How do you hold on to a patch of helix and loop that displays methionines, phenylalanines and a leucine, with charged groups around its rim? Greasy side chains offer little to steer by, and any polar group buried among them gives up its water and needs another partner. That is the problem posed by a bacterial cysteine-rich CPCC domain-containing protein, and our binder is a nanobody. The structures and binding outcomes here all come from a prediction model, not from experiment.

Here is the target: MRKLFRKNNTKLRCPCCNYKTLKEFGNYDICPVCFWEDDGVVDLDIISGPNHISLRQAQRNFMMFGGCDEHALSFVRKPKANEY

And here is the starting nanobody: QVKLEESGGGLVQAGRSLRLSCAASEHDSSIVSLGWFRQAPGKERESVAVIVLRIDRTSYADSVKGRFTISRDNAKKTLYLQMNSLKPEDTAVYYCAAMRFGEILTDSWGQGTQVTVSS

Structure prediction before any mutation:
Amino acid sequence: MRKLFRKNNTKLRCPCCNYKTLKEFGNYDICPVCFWEDDGVVDLDIISGPNHISLRQAQRNFMMFGGCDEHALSFVRKPKANEY
Amino acid sequence: QVKLEESGGGLVQAGRSLRLSCAASEHDSSIVSLGWFRQAPGKERESVAVIVLRIDRTSYADSVKGRFTISRDNAKKTLYLQMNSLKPEDTAVYYCAAMRFGEILTDSWGQGTQVTVSS
């Protein structure tokens, strides 16, 4: 049996798209897959200050249209294999 | 203006498969995604599967995940829905539609194609 000790190098999941793209929560980093700016909001219905929409709306926008908002569509990319 | 036309429906027994096709005769650079939708009698139209065109990313309703596959052929300008392991609850009129950000283009909906799954 092979035992592996993994370093904690894994990025955290973006609350909008659920891909592993964030170094930490709540640091205002922008997810490259959906373009959500992570302000630490996890409540689905609070309007996010930097994103100007709720997380629930951003999740729907990503699933149906490809990004958290319309501006995001110019910048988003497909998730990398290690971001699933 | 995007024109979409559905085909491939029919009456099939539960557990069988169908493949729906949707011909797109024109496309507009403002279209960000294409999708399959369905409407059962007495129910509202619901999304089934979506493909985001720029990055070729697919998404599915929970009720069809693992059974249905959306795909497209850019050369033929055709959208497909492969429906495997069909269940009676999949019975509906199926529509394809084009989407701009935030907007399902209802003008782009065709007549739909009836899928009826018998037990």

Numbering runs sequentially along each chain, without an antibody scheme. Mutations are always in the nanobody, and each candidate is built on and compared with the best design so far, which we call the baseline.

We begin with Val52 to Leu, Ile55 to Val and Phe101 to Leu. In CDR2, Val52 rests on the target's Phe65 and Gly66, and Ile55 on its Arg77. In CDR3, Phe101 spreads over the target's Asn61, Phe65, Asp69, Glu70 and Leu73. Predicted binding is sharply reduced. No reliable pose emerges, so we cannot see why these conservative swaps cost so much.

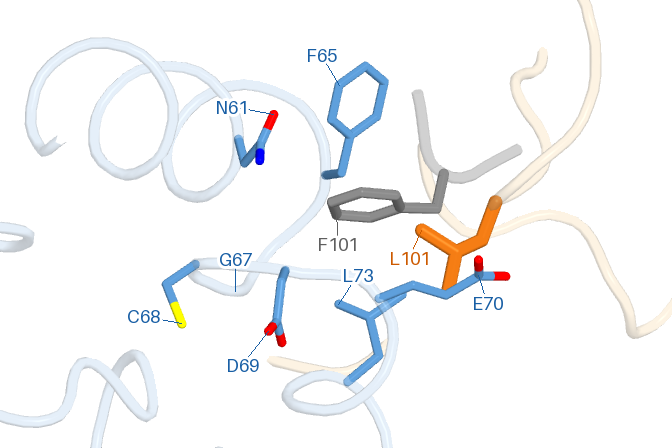
Phe101 to Leu, overlaid on the baseline pose by target Phe65, Glu70 and Leu73, with the old side chain gray, the new one orange and the target blue. Throughout, dashed lines are the polar contacts of just the one model drawn; only those that persist from model to model count as bonds in the text.

Next come Val32 to Ala, Asp56 to Ser and Ser59 to Leu. Val32, in CDR1, touches the target's Phe65 and Leu73, Asp56 grazes its Lys78, and Ser59 hydrogen-bonds to its Met63 backbone. The predicted effect is strongly negative, with no dependable pose. Leucine has no hydroxyl to keep that bond, which may contribute.

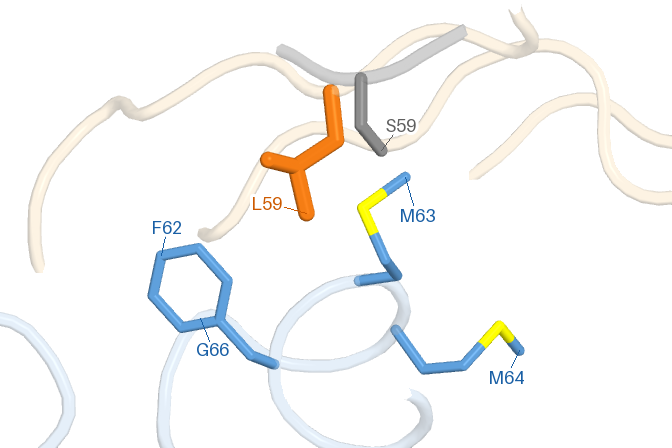
Ser59 to Leu beside target Phe62, Met63 and Met64.

Now take Ser33 to Lys, Arg54 to Ser and Arg100 to Ile. Ser33 hydrogen-bonds to the target's backbone at Met64, and Arg54 does so at Leu73 and Val76, while Arg100 only brushes target Phe65. Predicted binding is greatly reduced and the placement is uncertain. Backbone bonds demand exact reach, which a long lysine and a short serine probably miss.

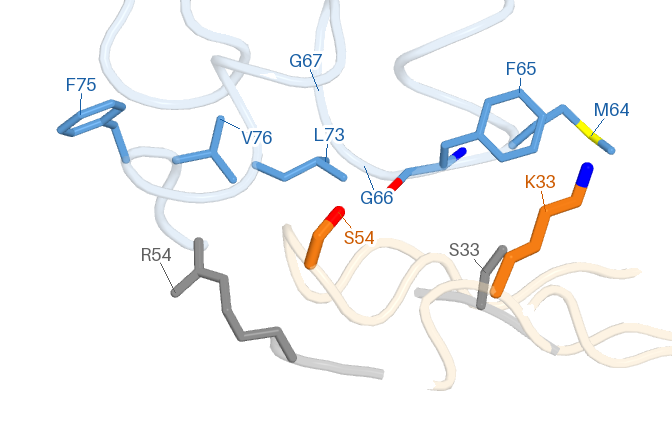
Arg54 to Ser and Ser33 to Lys, overlaid on the baseline pose near target Met64, Leu73 and Val76.

Another candidate combines Ser33 to Ala, Arg100 to Tyr and Gly102 to Tyr. Ser33 holds the target's Met64 backbone; the other two skim its Phe65. We get a large negative predicted effect and no trustworthy pose. The missing hydroxyl could matter, but so could two bulky rings added to CDR3.

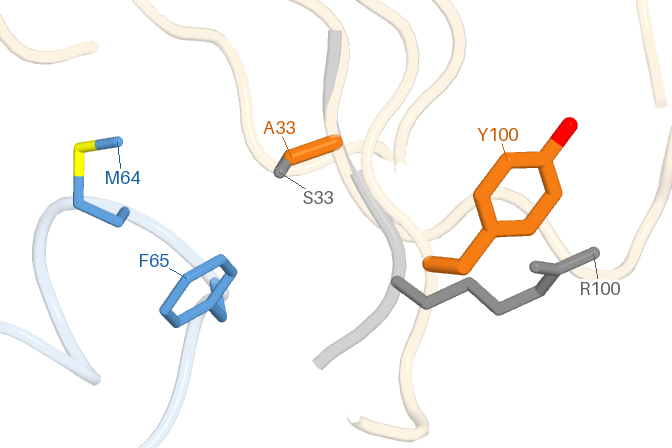
Arg100 to Tyr and Ser33 to Ala, overlaid on the baseline pose by target Met64 and Phe65.

Consider Ser33 to Val, Val52 to Ala and Gly102 to Leu. The serine bonds to target Met64, the valine covers target Phe65 and Gly66, and the glycine hardly meets Phe65. Predicted binding is much reduced, and the model settles on no pose. Losing a hydrogen bond and some nonpolar cover together is a plausible cause.

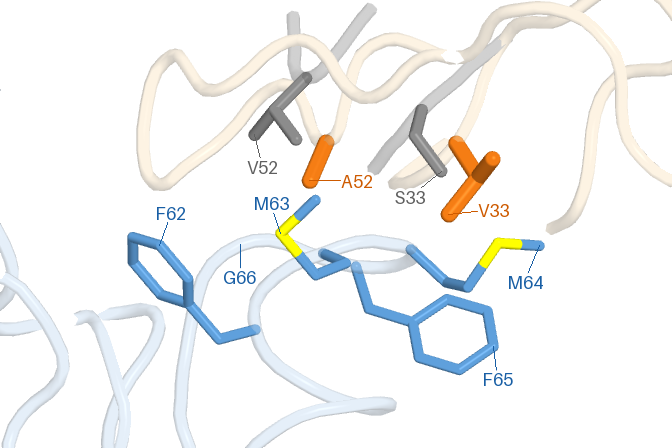
Val52 to Ala and Ser33 to Val, overlaid on the baseline pose by target Met64, Phe65 and Gly66.

Then we have Ser33 to Phe, Arg54 to Val, Ile55 to Tyr and Phe101 to Lys. The first two bond to the target's backbone, Ile55 leans on its Arg77, and Phe101 covers the area around its Phe65 and Leu73. The predicted effect is heavily negative. With no credible pose, we can only suspect the lost bonds and the charge placed on a greasy surface.

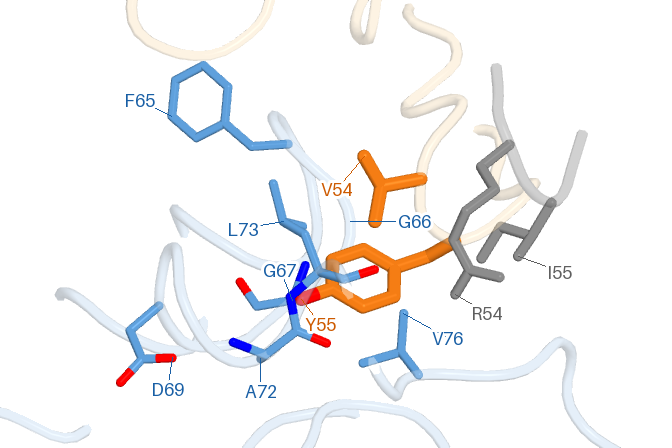
Ile55 to Tyr and Arg54 to Val, overlaid on the baseline pose near target Gly66, Leu73 and Val76.

The next set is Val52 to Leu, Ile55 to Val and Asp107 to Glu. Val52 sits on target Phe65 and Gly66, Ile55 on target Arg77, and Asp107 has no lasting contact. Predicted binding is improved, and this becomes the baseline. Leu52 spans the target from Phe62 through Gly66, and Val55 meets its Val33, Phe62, Gly66 and Val76. Glu107 stays clear, and Arg54 loses its bond to target Val76. Broader nonpolar packing may explain the gain. Yet our first candidate shares both CDR2 mutations, so their value evidently depends on what sits at position 101 or 107.

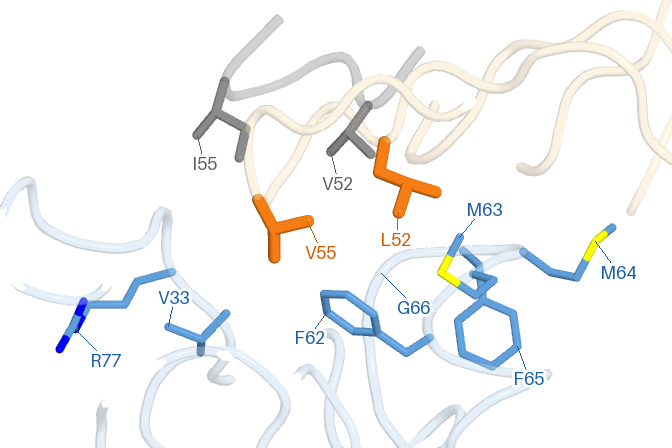
Ile55 to Val and Val52 to Leu by target Val33, Phe62 and Phe65, with the old binder overlaid on the new pose.

From here we try Ser33 to Tyr, Val55 to Gln and Phe101 to Lys. Ser33 still bonds to target Met64, Val55 nestles by target Phe62 and Val76, and Phe101 now lies on target Glu70 and Leu73. Predicted binding is steeply reduced, without a convincing pose. Crowding at 33 and polar groups at the two nonpolar positions are all possible reasons.

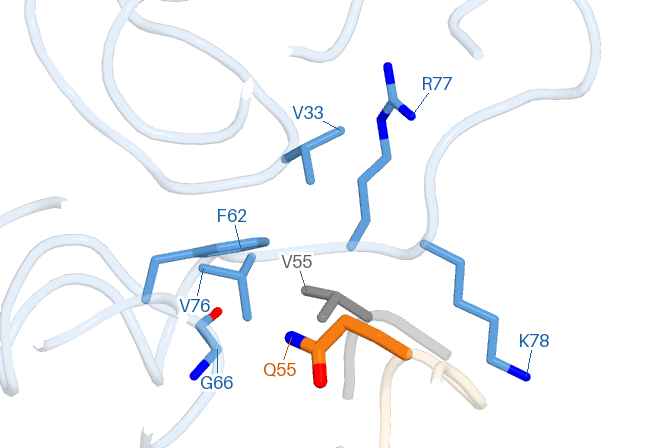
Val55 to Gln, overlaid on the baseline pose among target Val33, Phe62 and Val76.

Turn to Arg57 to Thr, Met99 to Ile and Ile104 to Gly. Arg57 lies against the target's Phe62 and Met63, Met99 against its Met64 and Phe65, and Ile104 just reaches its Glu70. The predicted effect is strongly positive, so all three carry forward. Thr57 hydrogen-bonds to target Tyr19, Ile99 keeps the methionine's partners, and Ser59 recovers its bond to the target's Met63 backbone. Replacing long, flexible side chains with compact, branched ones may lower the cost of ordering the interface, though no mutation is tested alone.

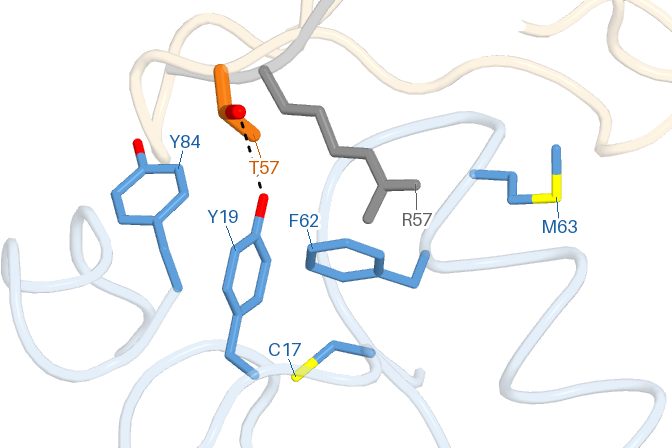
Arg57 to Thr near target Tyr19, Phe62 and Met63.

On that baseline come Val50 to Asn, Val55 to Ser, Asp56 to Gln and Phe101 to Tyr. Val50 grazes target Met63 and Met64, Val55 contacts target Phe62, Val76 and Arg77, Asp56 forms a salt bridge with target Lys78, and Phe101 covers target Glu70 and Leu73. Predicted binding is greatly reduced. Asn50 bonds to the backbone of both methionines, and Tyr101 to target Ser74. But Ser55 shifts to target Pro79, the salt bridge disappears, and Arg54 and Ser59 lose their backbone bonds. The new hydrogen bonds apparently cannot repay those losses.

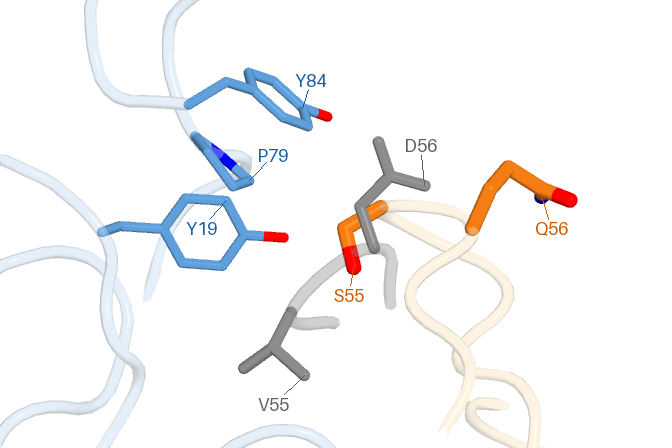
Val55 to Ser and Asp56 to Gln near target Tyr19, Pro79 and Tyr84, with the old binder overlaid on the new pose.

What about Leu52 to Ile, Thr57 to Ser and Glu103 to Phe? Leu52 covers target Phe62, Phe65 and Gly66, Thr57 bonds to target Tyr19, and Glu103 skims target Glu70. The predicted effect is negative, and large. Ile52 touches target Met63 and Phe65 but gives up Phe62 and Gly66, while Ser57 and Phe103 make no stable contact. Branching and a single methyl group seem to matter, even when the chemistry is similar.

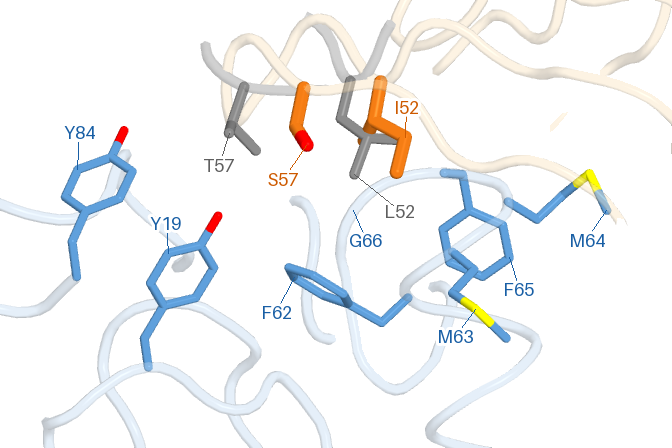
Leu52 to Ile and Thr57 to Ser by target Tyr19, Phe62 and Phe65.

We move to Ser33 to Val, Ile99 to Phe and Phe101 to Asn. These positions hold, respectively, the target's Met64 backbone, its Met64 and Phe65, and its Glu70 and Leu73. Predicted binding is sharply reduced, and no pose is well supported. Disturbing all three grips on one helical stretch may simply be too much.

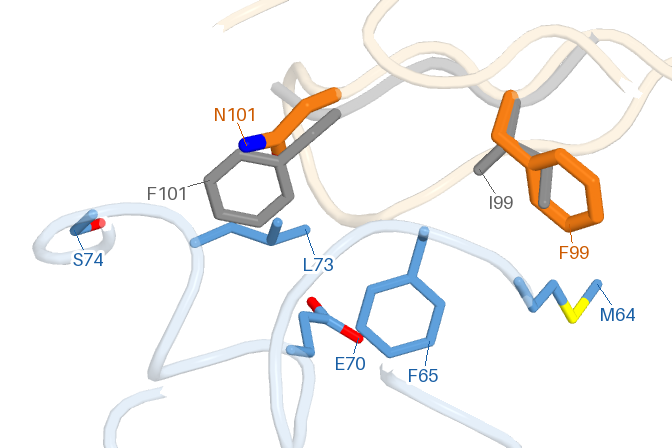
Phe101 to Asn and Ile99 to Phe, overlaid on the baseline pose by target Met64, Phe65 and Leu73.

A related candidate has Ser33 to Asp, Phe101 to Asn and Glu103 to Pro. Ser33 bonds to target Met64, Phe101 covers target Glu70 and Leu73, and Glu103 sits at the fringe near Glu70. Again the predicted effect is strongly negative and the pose unresolved. Aspartate cannot donate a hydrogen bond as serine can, and asparagine offers little nonpolar surface; either could contribute.

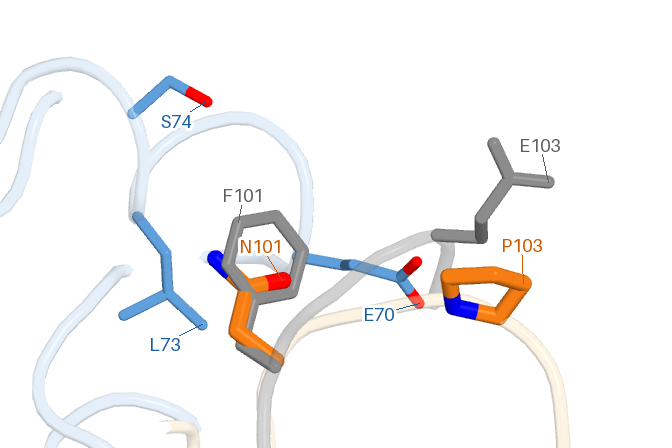
Phe101 to Asn and Glu103 to Pro, overlaid on the baseline pose by target Glu70, Leu73 and Ser74.

Now look at Val32 to Ile, Ser59 to Pro and Ile99 to Asn. Val32 lightly touches target Phe65 and Leu73, Ser59 bonds to target Met63, and Ile99 presses on target Met64 and Phe65. Predicted binding is much reduced. Ile32 does settle against Leu73, but Pro59 touches Met63 without the hydrogen bond, and Asn99 keeps only Phe65. The losses likely outweigh that peripheral gain.

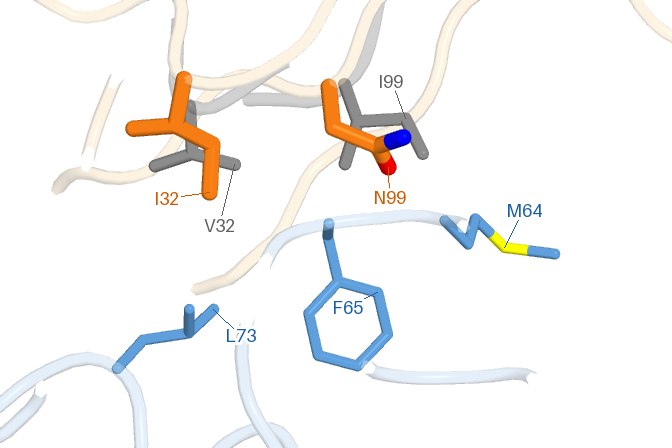
Ile99 to Asn and Val32 to Ile by target Met64, Phe65 and Leu73.

Next are Val55 to Glu, Ile99 to Ala and Glu107 to Phe. Val55 lies on target Phe62, Val76 and Arg77, Ile99 on target Met64 and Phe65, and Glu107 scarcely reaches Met64. A large negative effect is predicted. Phe107 finds Phe65, which Ala99 now hardly touches. Glu55 moves to target Pro79, and the links to target Lys78 and Tyr19 vanish. A carboxylate probably fits poorly in valine's niche, despite the nearby arginine.

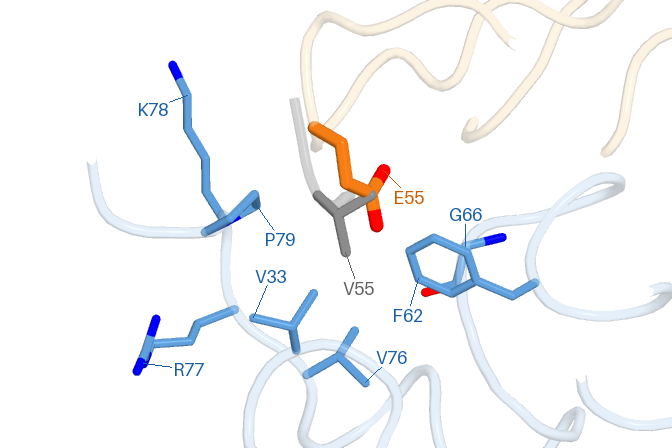
Val55 to Glu among target Phe62, Val76, Arg77 and Pro79.

Take Leu34 to Met, Leu52 to Arg, Thr57 to Val and Gly102 to Thr. Leu52 rests on target Phe62, Phe65 and Gly66, Thr57 bonds to target Tyr19, and the others make no regular contact. Predicted binding is heavily reduced. Arg52 bonds to the Phe62 backbone and lies along Met63 through Gly66, while Val57 touches Tyr19 and Pro79 without a hydrogen bond. The nanobody's Phe37 and Ser59 lose the target's methionines, suggesting that arginine displaces its neighbors.

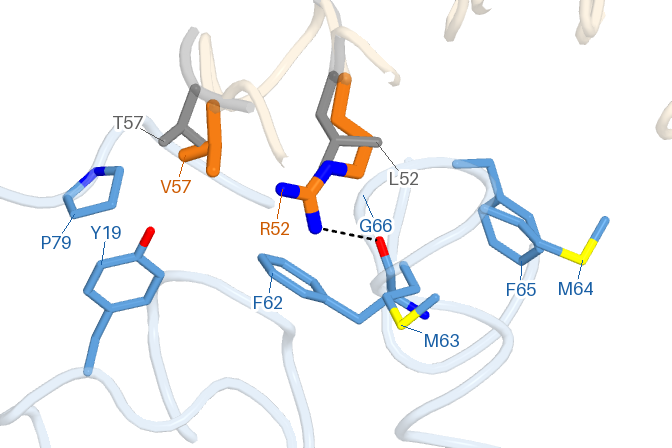
Leu52 to Arg and Thr57 to Val by target Tyr19, Phe62 and Phe65.

Then come Asp56 to Ser, Thr57 to Asn, Ile99 to Phe and Gly104 to Arg. Asp56 pairs with target Lys78, Thr57 with target Tyr19, Ile99 covers target Met64 and Phe65, and Gly104 grazes target Glu70. The predicted effect is strongly negative. Yet Ser56 hydrogen-bonds to Lys78, Asn57 and Phe99 keep the old partners, and Arg104 gains a salt bridge with Glu70. Beyond the lost charge pair at 56, the contacts offer little explanation.

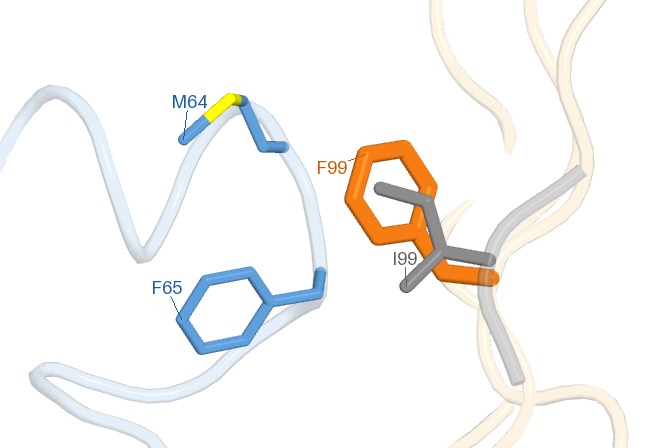
Ile99 to Phe against target Met64 and Phe65.

Consider now Leu53 to Tyr, Thr58 to Ile, Phe101 to Leu and Glu103 to Arg. The first two have no persistent contact, Phe101 lies on target Glu70 and Leu73, and Glu103 brushes Glu70. Predicted binding is improved, and all four are kept. Leu101 retains both partners, while Tyr53 and Ile58 stay off the target. Elsewhere, the nanobody's Arg54, Val55 and Trp109 gain packing on target Leu73, Gly66 and Met64, respectively. Arg103 only grazes Glu70, but may relieve charge repulsion. Leucine at 101 also appears in our first candidate, so its fit seems to depend on context.

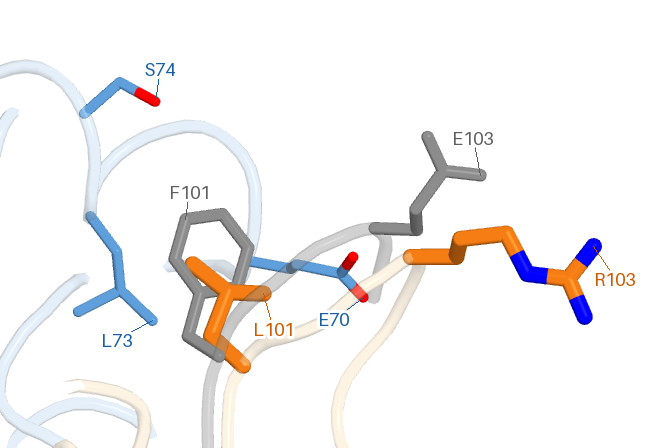
Phe101 to Leu and Glu103 to Arg by target Glu70, Leu73 and Ser74.

This is the best design overall, with a confidently modelled interface and predicted binding greatly improved over the start: QVKLEESGGGLVQAGRSLRLSCAASEHDSSIVSLGWFRQAPGKERESVAVILYRVDTISYADSVKGRFTISRDNAKKTLYLQMNSLKPEDTAVYYCAAIRLGRGLTESWGQGTQVTVSS

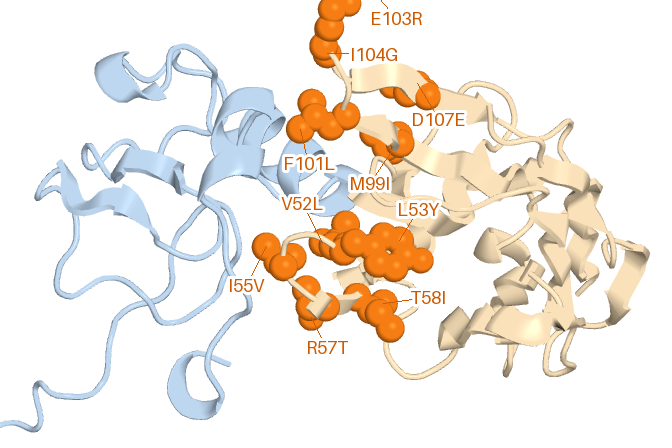
The whole complex, with the target pale blue, the nanobody pale orange and side chains that differ from the start as orange spheres.

So what does this target want? The predictions favor medium-sized nonpolar side chains over its Phe62 to Gly66 stretch and neighboring surface: Leu52 and Val55 from CDR2, Ile99 and Leu105 from CDR3, and Leu or, depending on context, Phe at 101 against target Leu73. Framework Phe37 and Trp109 close around target Met64.

They also favor precisely placed polar groups. The nanobody's Ser33, Ser59 and Arg54 bond to the target's backbone at Met64, Met63 and Leu73, respectively. Thr57 reaches target Tyr19, and Asp56 pairs with target Lys78.

They disfavor replacing either serine or Arg54, putting polar or charged groups at 52, 55, 99 or 101, and swapping Ile99 for something tiny or aromatic. Every mutation here comes with others, so these are patterns rather than isolated effects. Across them, the predictions favor preserving the nonpolar fit and its surrounding bonds over adding a new contact at their expense.